# Tuning a minibinder against a Dps protein

The target is DNA protection during starvation protein 1, a member of the ferritin-like Dps family.

Target sequence: MSKTVEKLNLYLANLNVLYRKVQNYHWNIVGAGFFAVHEKLEEYYDAINEQIDDVAERILSIGGRPLGTLKDYLEITTIKEAENKEISIPEAVADVKKEFEAMLKLAKEVKEAADEENDYGTSALVDEYISTYEKNLWMLNAYLK

The starting design is a helical minibinder of 83 residues.

Starting sequence: RRLNLRIAAELEAQLFFARALISEIRDPRERRALTAEADDISDDVEFAAATGGDRRAWLALFARFRRLRRRVRRVRRRDRRRR

Here is the predicted structure of the unmutated complex.
Amino acid sequence: MSKTVEKLNLYLANLNVLYRKVQNYHWNIVGAGFFAVHEKLEEYYDAINEQIDDVAERILSIGGRPLGTLKDYLEITTIKEAENKEISIPEAVADVKKEFEAMLKLAKEVKEAADEENDYGTSALVDEYISTYEKNLWMLNAYLK
Amino acid sequence: RRLNLRIAAELEAQLFFARALISEIRDPRERRALTAEADDISDDVEFAAATGGDRRAWLALFARFRRLRRRVRRVRRRDRRRR
């Protein structure tokens, strides 16, 4: 199994767990700024869902087997699930920022592996994600100031 | 090089599937424009394969393809909203 497929599967597992985590925050946040943050979290997990499909199909396209069960995702993910309870908006947003920082780092690791393997399709795909995380982190940092 | 032929074959396979989706678009003006863009990318893929494209050239071609694919998805979504 190529290093690119291995890292893409870790990325895919993290996307699936992060999707649920961001949606959990969308349901459970309380506090000032609720309406704007509630909507923004939905935008985030919708974008994560688009990445899930694209990443799984990329793995198939390069001859790999995408992880496809919740059990598989939970076994390898580096994302800690949210507790299912009310959470303050500053706490939830700070945690989303932390998770996006981790995902940005992982996307760069995927790019490095893809470039070593001359997998320009994967490299181009994750370049889009890297740009998106950088933009989202800038905005989250501005919010948390 | 032989690596360039493999990369070109991969991108041509993806263009093949994109062309199938383009063919389902009902608006002939949109269909012709998207087909022309797919053909332009394919020509440049062939050129890169023949002349030895470097990493930067291949990344740019894949990025062009991804923009085409997003445009195809958008046009198809609009097409399906019409009755």

The target's site is mostly helical. Acidic residues, including E50, D53, D54, E57 and E128, lie near R58 and a less polar patch running from Y120 to L125, with N118 and D119 in an adjoining loop. The binder faces it with helices 1 and 3.

All structures and binding outcomes here are computed, not measured. Each candidate carries mutations in the binder and is compared with the template, the best design so far.

## 1. F62→L

Which is predicted to bind more tightly, F62→L or the template?

Result: The template, by a wide margin. Its F62, on helix 3, rests against the target's Y120 and G121, while the leucine candidate finds no reliable binding position. A broad aromatic ring probably covers the surface beside that glycine better than leucine can.

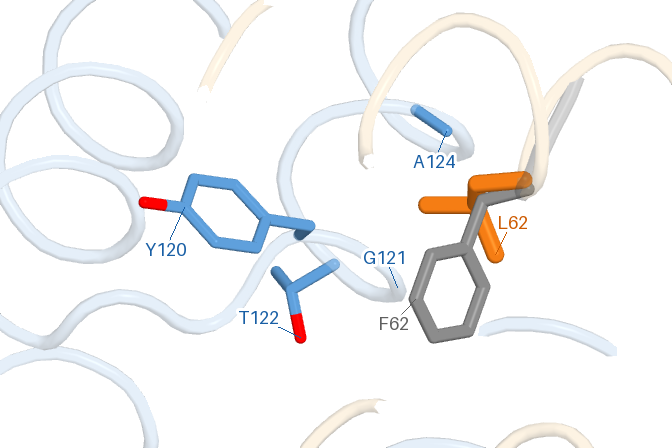
F62→L laid onto the earlier design's pose near Y120 and G121, with the old side chain gray, the new one orange and target residues blue. In every panel, a dashed line is a polar contact in that particular model; the text goes by what most predictions agree on, which may be fewer bonds.

## 2. R70→K

Does R70→K compromise predicted binding?

Result: No, it matches the template. Lysine keeps this helix 3 position's salt bridge to the target's E128, so either positive side chain seems to serve. R70 stays.

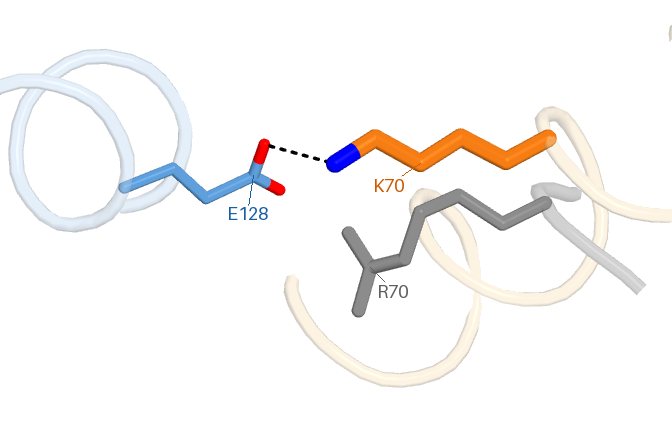
R70→K beside the target's E128.

## 3. R55→K/R66→W

How does R55→K/R66→W change modelled binding?

Result: It boosts it greatly, and this candidate becomes the template. Both mutations are on helix 3. K55 keeps contact with the target's D115 and Y120, without arginine's close approach to the like-charged K111.

W66 gives up salt bridges to the target's D54 and E128. It lies against R58, A124 and L125 and hydrogen bonds to the G121 backbone. Tryptophan's large ring and NH group plausibly suit this patch, though the mutations share the credit.

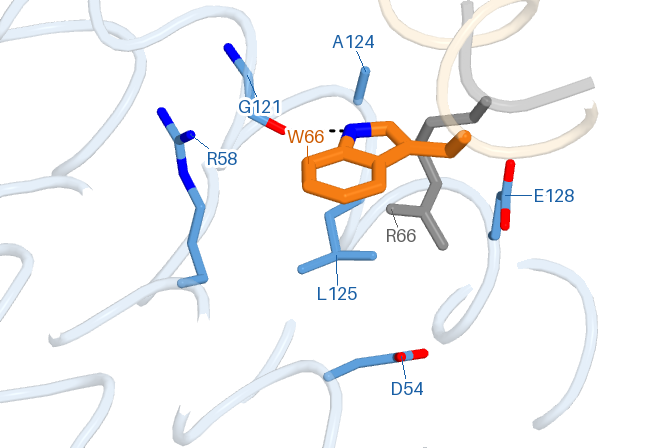
R66→W among the target's D54, R58, G121, A124, L125 and E128.

## 4. I7→V

What is the expected outcome of I7→V?

Result: Binding is likely comparable. On helix 1, the smaller valine still reaches the target's Y120, so isoleucine's extra carbon appears dispensable. The template keeps I7.

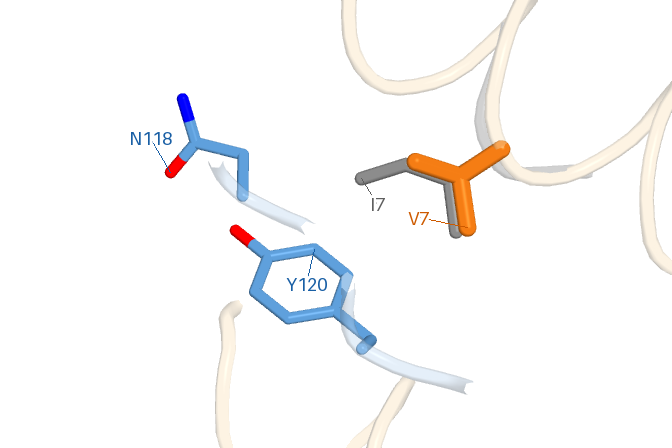
I7→V near the target's N118 and Y120.

## 5. R77→A

Would R77→A make any difference to predicted binding?

Result: Essentially none, and R77 stays. Alanine loses the salt bridge from the far end of helix 3 to the target's E50. Exposed ion pairs compete with water, which may explain why this one adds little.

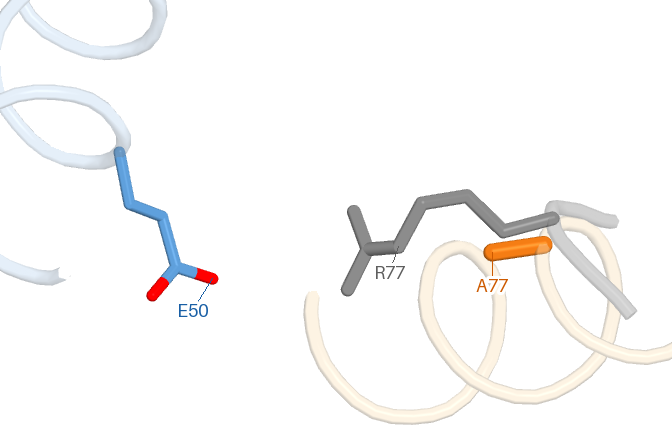
R77→A near the target's E50.

## 6. R77→Q

Is R77→Q modelled as a poorer binder than the template?

Result: No, an equivalent one. Neutral glutamine also lets go of the target's E50, and the binder's R69 loses its bridge to D54. Neither loss registers, and the template stands.

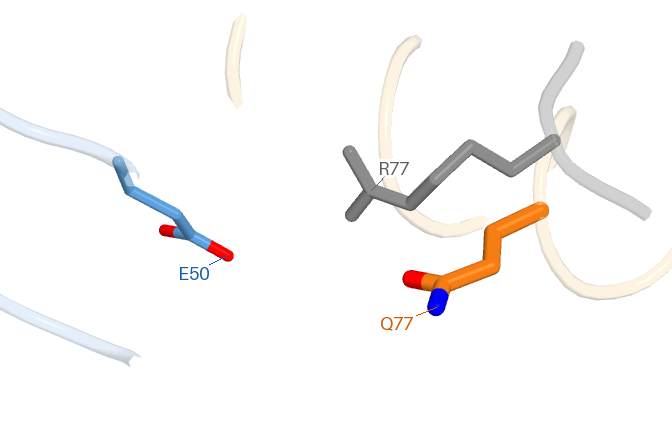
R77→Q near the target's E50.

## 7. Q14→N

Between Q14→N and the template, which has the tighter computed binding?

Result: Neither; they look equivalent. Q14 on helix 1 only grazes the target's R58 and S61, so little seems at stake when the shorter asparagine falls out of reach. Q14 stays.

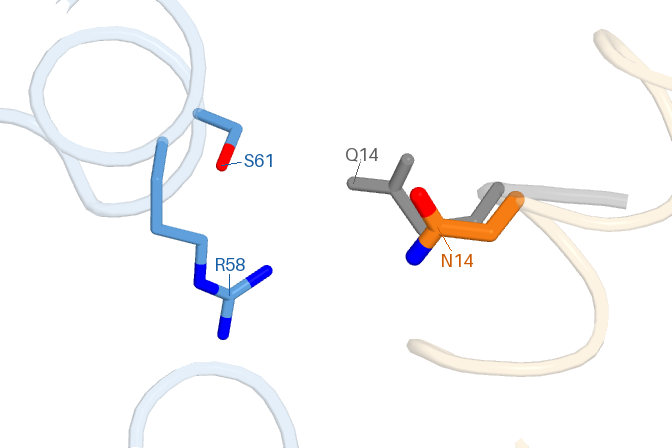
Q14→N near the target's R58 and S61.

## 8. R69→G

Is R69→G expected to compromise binding?

Result: Yes, and it is dropped. Glycine removes the salt bridges from this helix 3 position to the target's D54 and E57. It also tends to destabilize helices, so both charge and structure could contribute.

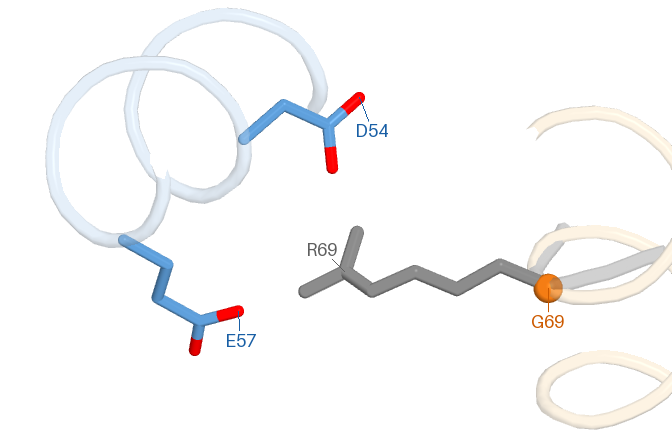
R69→G opposite the target's D54 and E57.

## 9. R70→K

What does R70→K do to predicted binding in the template that carries K55 and W66?

Result: It leaves binding as is. This time lysine loses the bridge to the target's E128 and merely brushes E50, suggesting that the bridge is optional. R70 is retained.

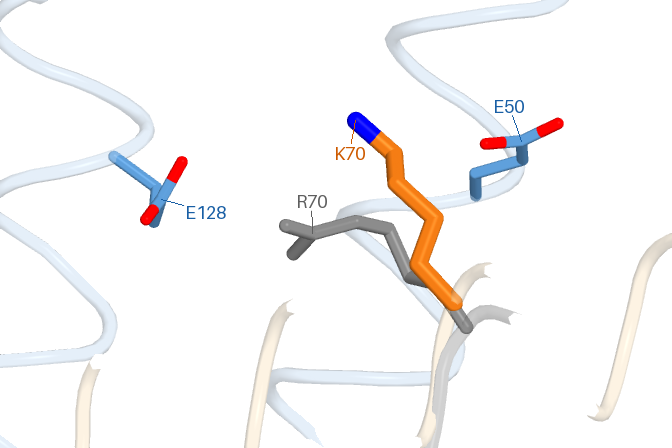
R70→K with the target's E50 and E128.

## 10. L5→R/W66→R

What outcome is expected for L5→R/W66→R?

Result: Binding is likely much impaired, and the template holds. Position 5 on helix 1 has no lasting target contact either way. R66 regains salt bridges to the target's D54 and E128 and still touches A124 and L125, but loses the R58 packing and G121 hydrogen bond. That points to tryptophan's value, although L5→R could also affect the binder's fold.

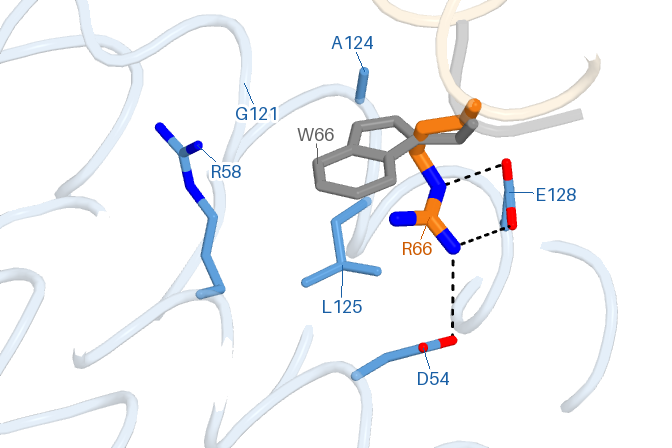
W66→R among the target's D54, R58, G121, A124, L125 and E128.

## 11. K55→T/A63→E

Would K55→T/A63→E bind any differently in the model?

Result: Yes, far more weakly, so neither mutation is kept. T55 hydrogen bonds to the target's Y120 but loses the salt bridge and packing with D115. E63, on helix 3, only skims A124 and E128, as alanine does, yet brings negative charge near an acidic residue. Either change could be responsible.

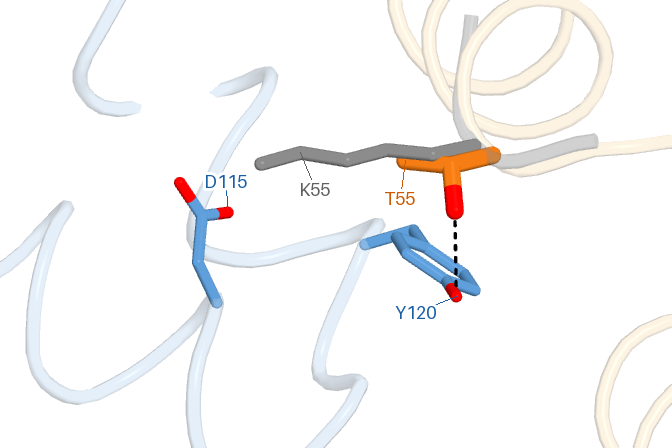
K55→T beside the target's D115 and Y120.

## 12. R73→T/R77→K

Is R73→T/R77→K a poorer binder by prediction?

Result: No, it is about equal, and the template stays. On helix 3, position 73 loses its bridges to the target's D53 and D54, and position 77 its bridge to E50. Even the binder's R69 disengages from D54 and E57. The contacts don't explain why so much loss is tolerated.

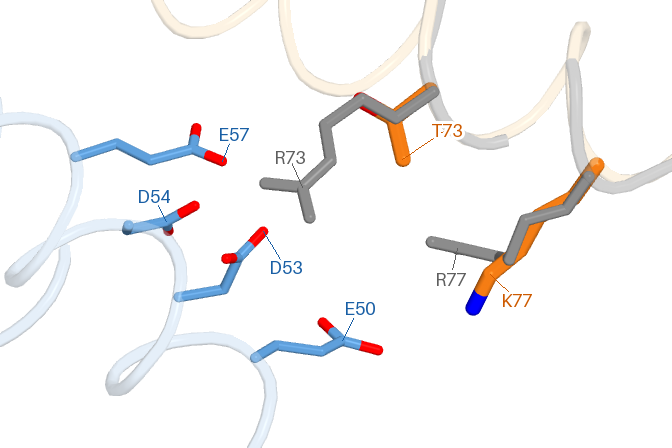
R73→T/R77→K opposite the target's E50, D53, D54 and E57.

## 13. R77→H

Which should bind more tightly according to the model, R77→H or the template?

Result: Neither, so R77 remains. Histidine, usually uncharged, loses the target's E50, and the binder's R69 again releases D54. Position 77 appears indifferent to the side chains tried.

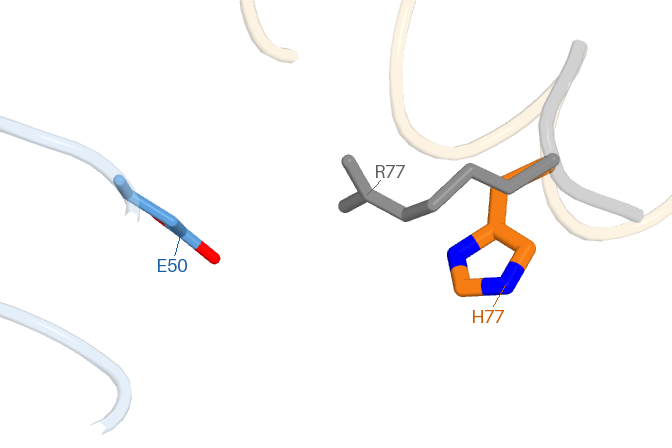
R77→H near the target's E50.

## 14. A63→T

Does A63→T compromise computed binding?

Result: No, it matches the template, which keeps A63. Threonine stays at the fringe of the target's A124 and E128. Elsewhere, the binder's R67 gains a salt bridge to E128 and its R73 one to E57, without evident benefit.

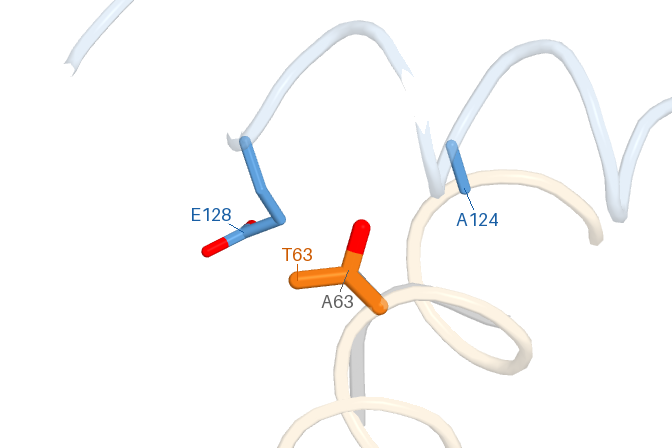
A63→T near the target's A124 and E128.

## 15. R69→K

How does R69→K affect predicted binding?

Result: It leaves it about the same. Lysine preserves the bridges to the target's D54 and E57, consistent with a long, positive side chain being enough. The binder's K55 loses its packing on D115 at no apparent cost. R69 stays.

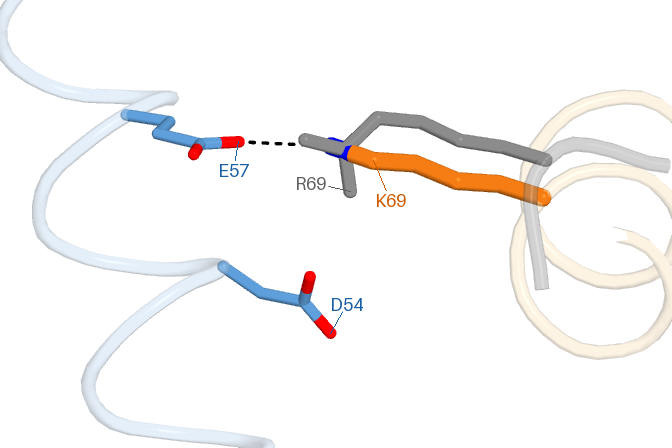
R69→K opposite the target's D54 and E57.

## 16. L3→G/R69→L

What is the expected effect of L3→G/R69→L?

Result: Binding is likely impaired, and both mutations are dropped. G3 on helix 1 loses the target's N118, while L69 cannot pair with D54 or E57. The binder's R73 picks up E57, and its K55 stops packing on D115. The outcome fits a preference for positive charge at 69, but L3→G may contribute.

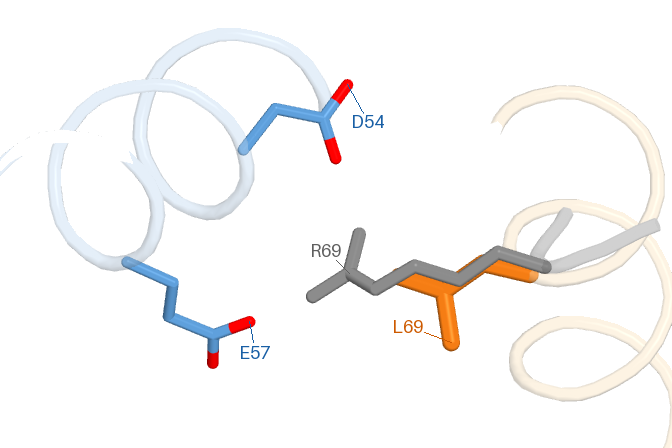
R69→L opposite the target's D54 and E57.

## 17. L59→H

Would L59→H alter modelled binding?

Result: Yes, it weakens it, so L59 stays. This helix 3 leucine sits against the target's Y120, S123 and A124. Histidine hydrogen bonds to S123, D127 and the A124 backbone but loses Y120. The binder's K55 packing on D115 and R69 bridge to D54 also go. The new polar contacts apparently cannot replace the nonpolar fit.

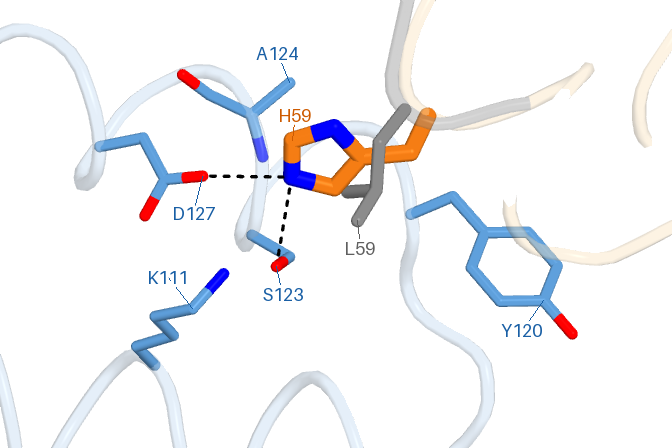
L59→H among the target's K111, Y120, S123, A124 and D127.

## 18. I7→N/W66→L

Is I7→N/W66→L predicted to be a poorer binder?

Result: Yes, and the template stands. Polar N7 makes only glancing contact with the target's N118 and Y120. L66 touches A124, L125 and E128 but lacks tryptophan's R58 packing and G121 hydrogen bond, and the binder's R69 loses E57. Poorer packing at either mutated position could explain the decline.

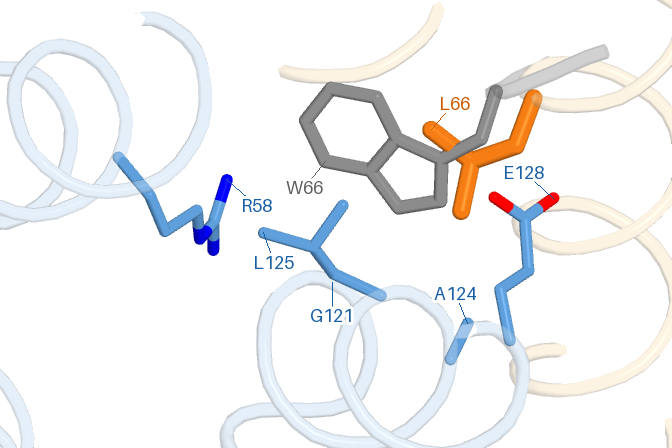
W66→L among the target's R58, G121, A124, L125 and E128.

## 19. E10→D

Which has the stronger predicted binding, E10→D or the template?

Result: E10→D, which is carried forward. E10 on helix 1 pairs with the target's R58 in the starting design but has no stable contact in the template. Aspartate restores that salt bridge despite lying near the target's like-charged D119. Its shorter side chain may hold the charge in a better position.

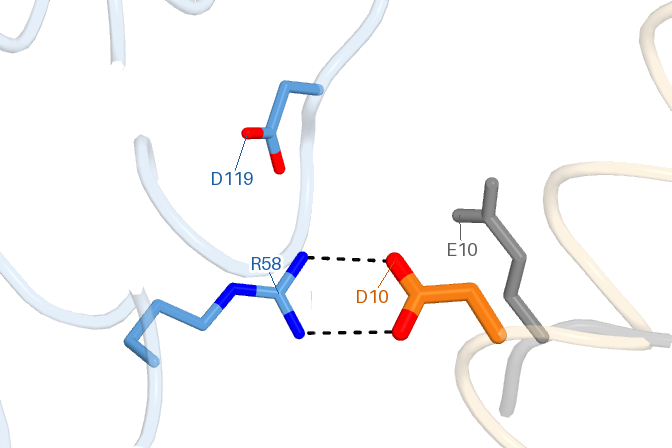
E10→D near the target's R58 and D119.

## The best design

The best design carries E10→D/R55→K/R66→W. It is predicted to bind far better than the start, with a confidently modelled interface.

Final sequence: RRLNLRIAADLEAQLFFARALISEIRDPRERRALTAEADDISDDVEFAAATGGDKRAWLALFARFWRLRRRVRRVRRRDRRRR

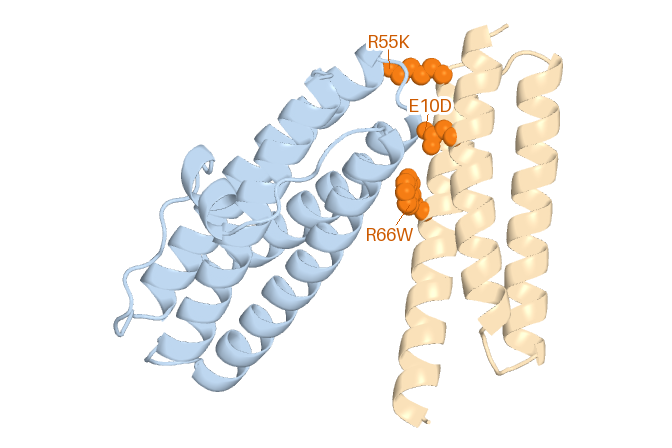
The final complex, with the target pale blue, the binder pale orange and side chains that differ from the start as orange spheres.

## What this target wants

The predictions favor nonpolar coverage of the target's Y120 to L125 patch. On the binder, that means aromatic F62, nonpolar L59 and isoleucine or valine at 7, alongside W58, whose role is untested. Tryptophan is favored at 66, where it combines packing with a backbone hydrogen bond, though it is never changed alone.

Around that core, they favor aspartate at binder position 10 for the target's R58, and probably lysine at 55 for D115. Arginine or lysine suits 69, opposite D54 and E57, although those bridges can lapse without penalty. Binder positions 14, 70, 73 and 77 tolerate the substitutions tried, as does 63 with threonine.

They argue against leucine at 62, histidine at 59 and glycine at 69, and less certainly against replacing W66, shortening K55 or putting an acid at 63. Extra salt bridges and hydrogen bonds do not appear to make up for lost packing in the core.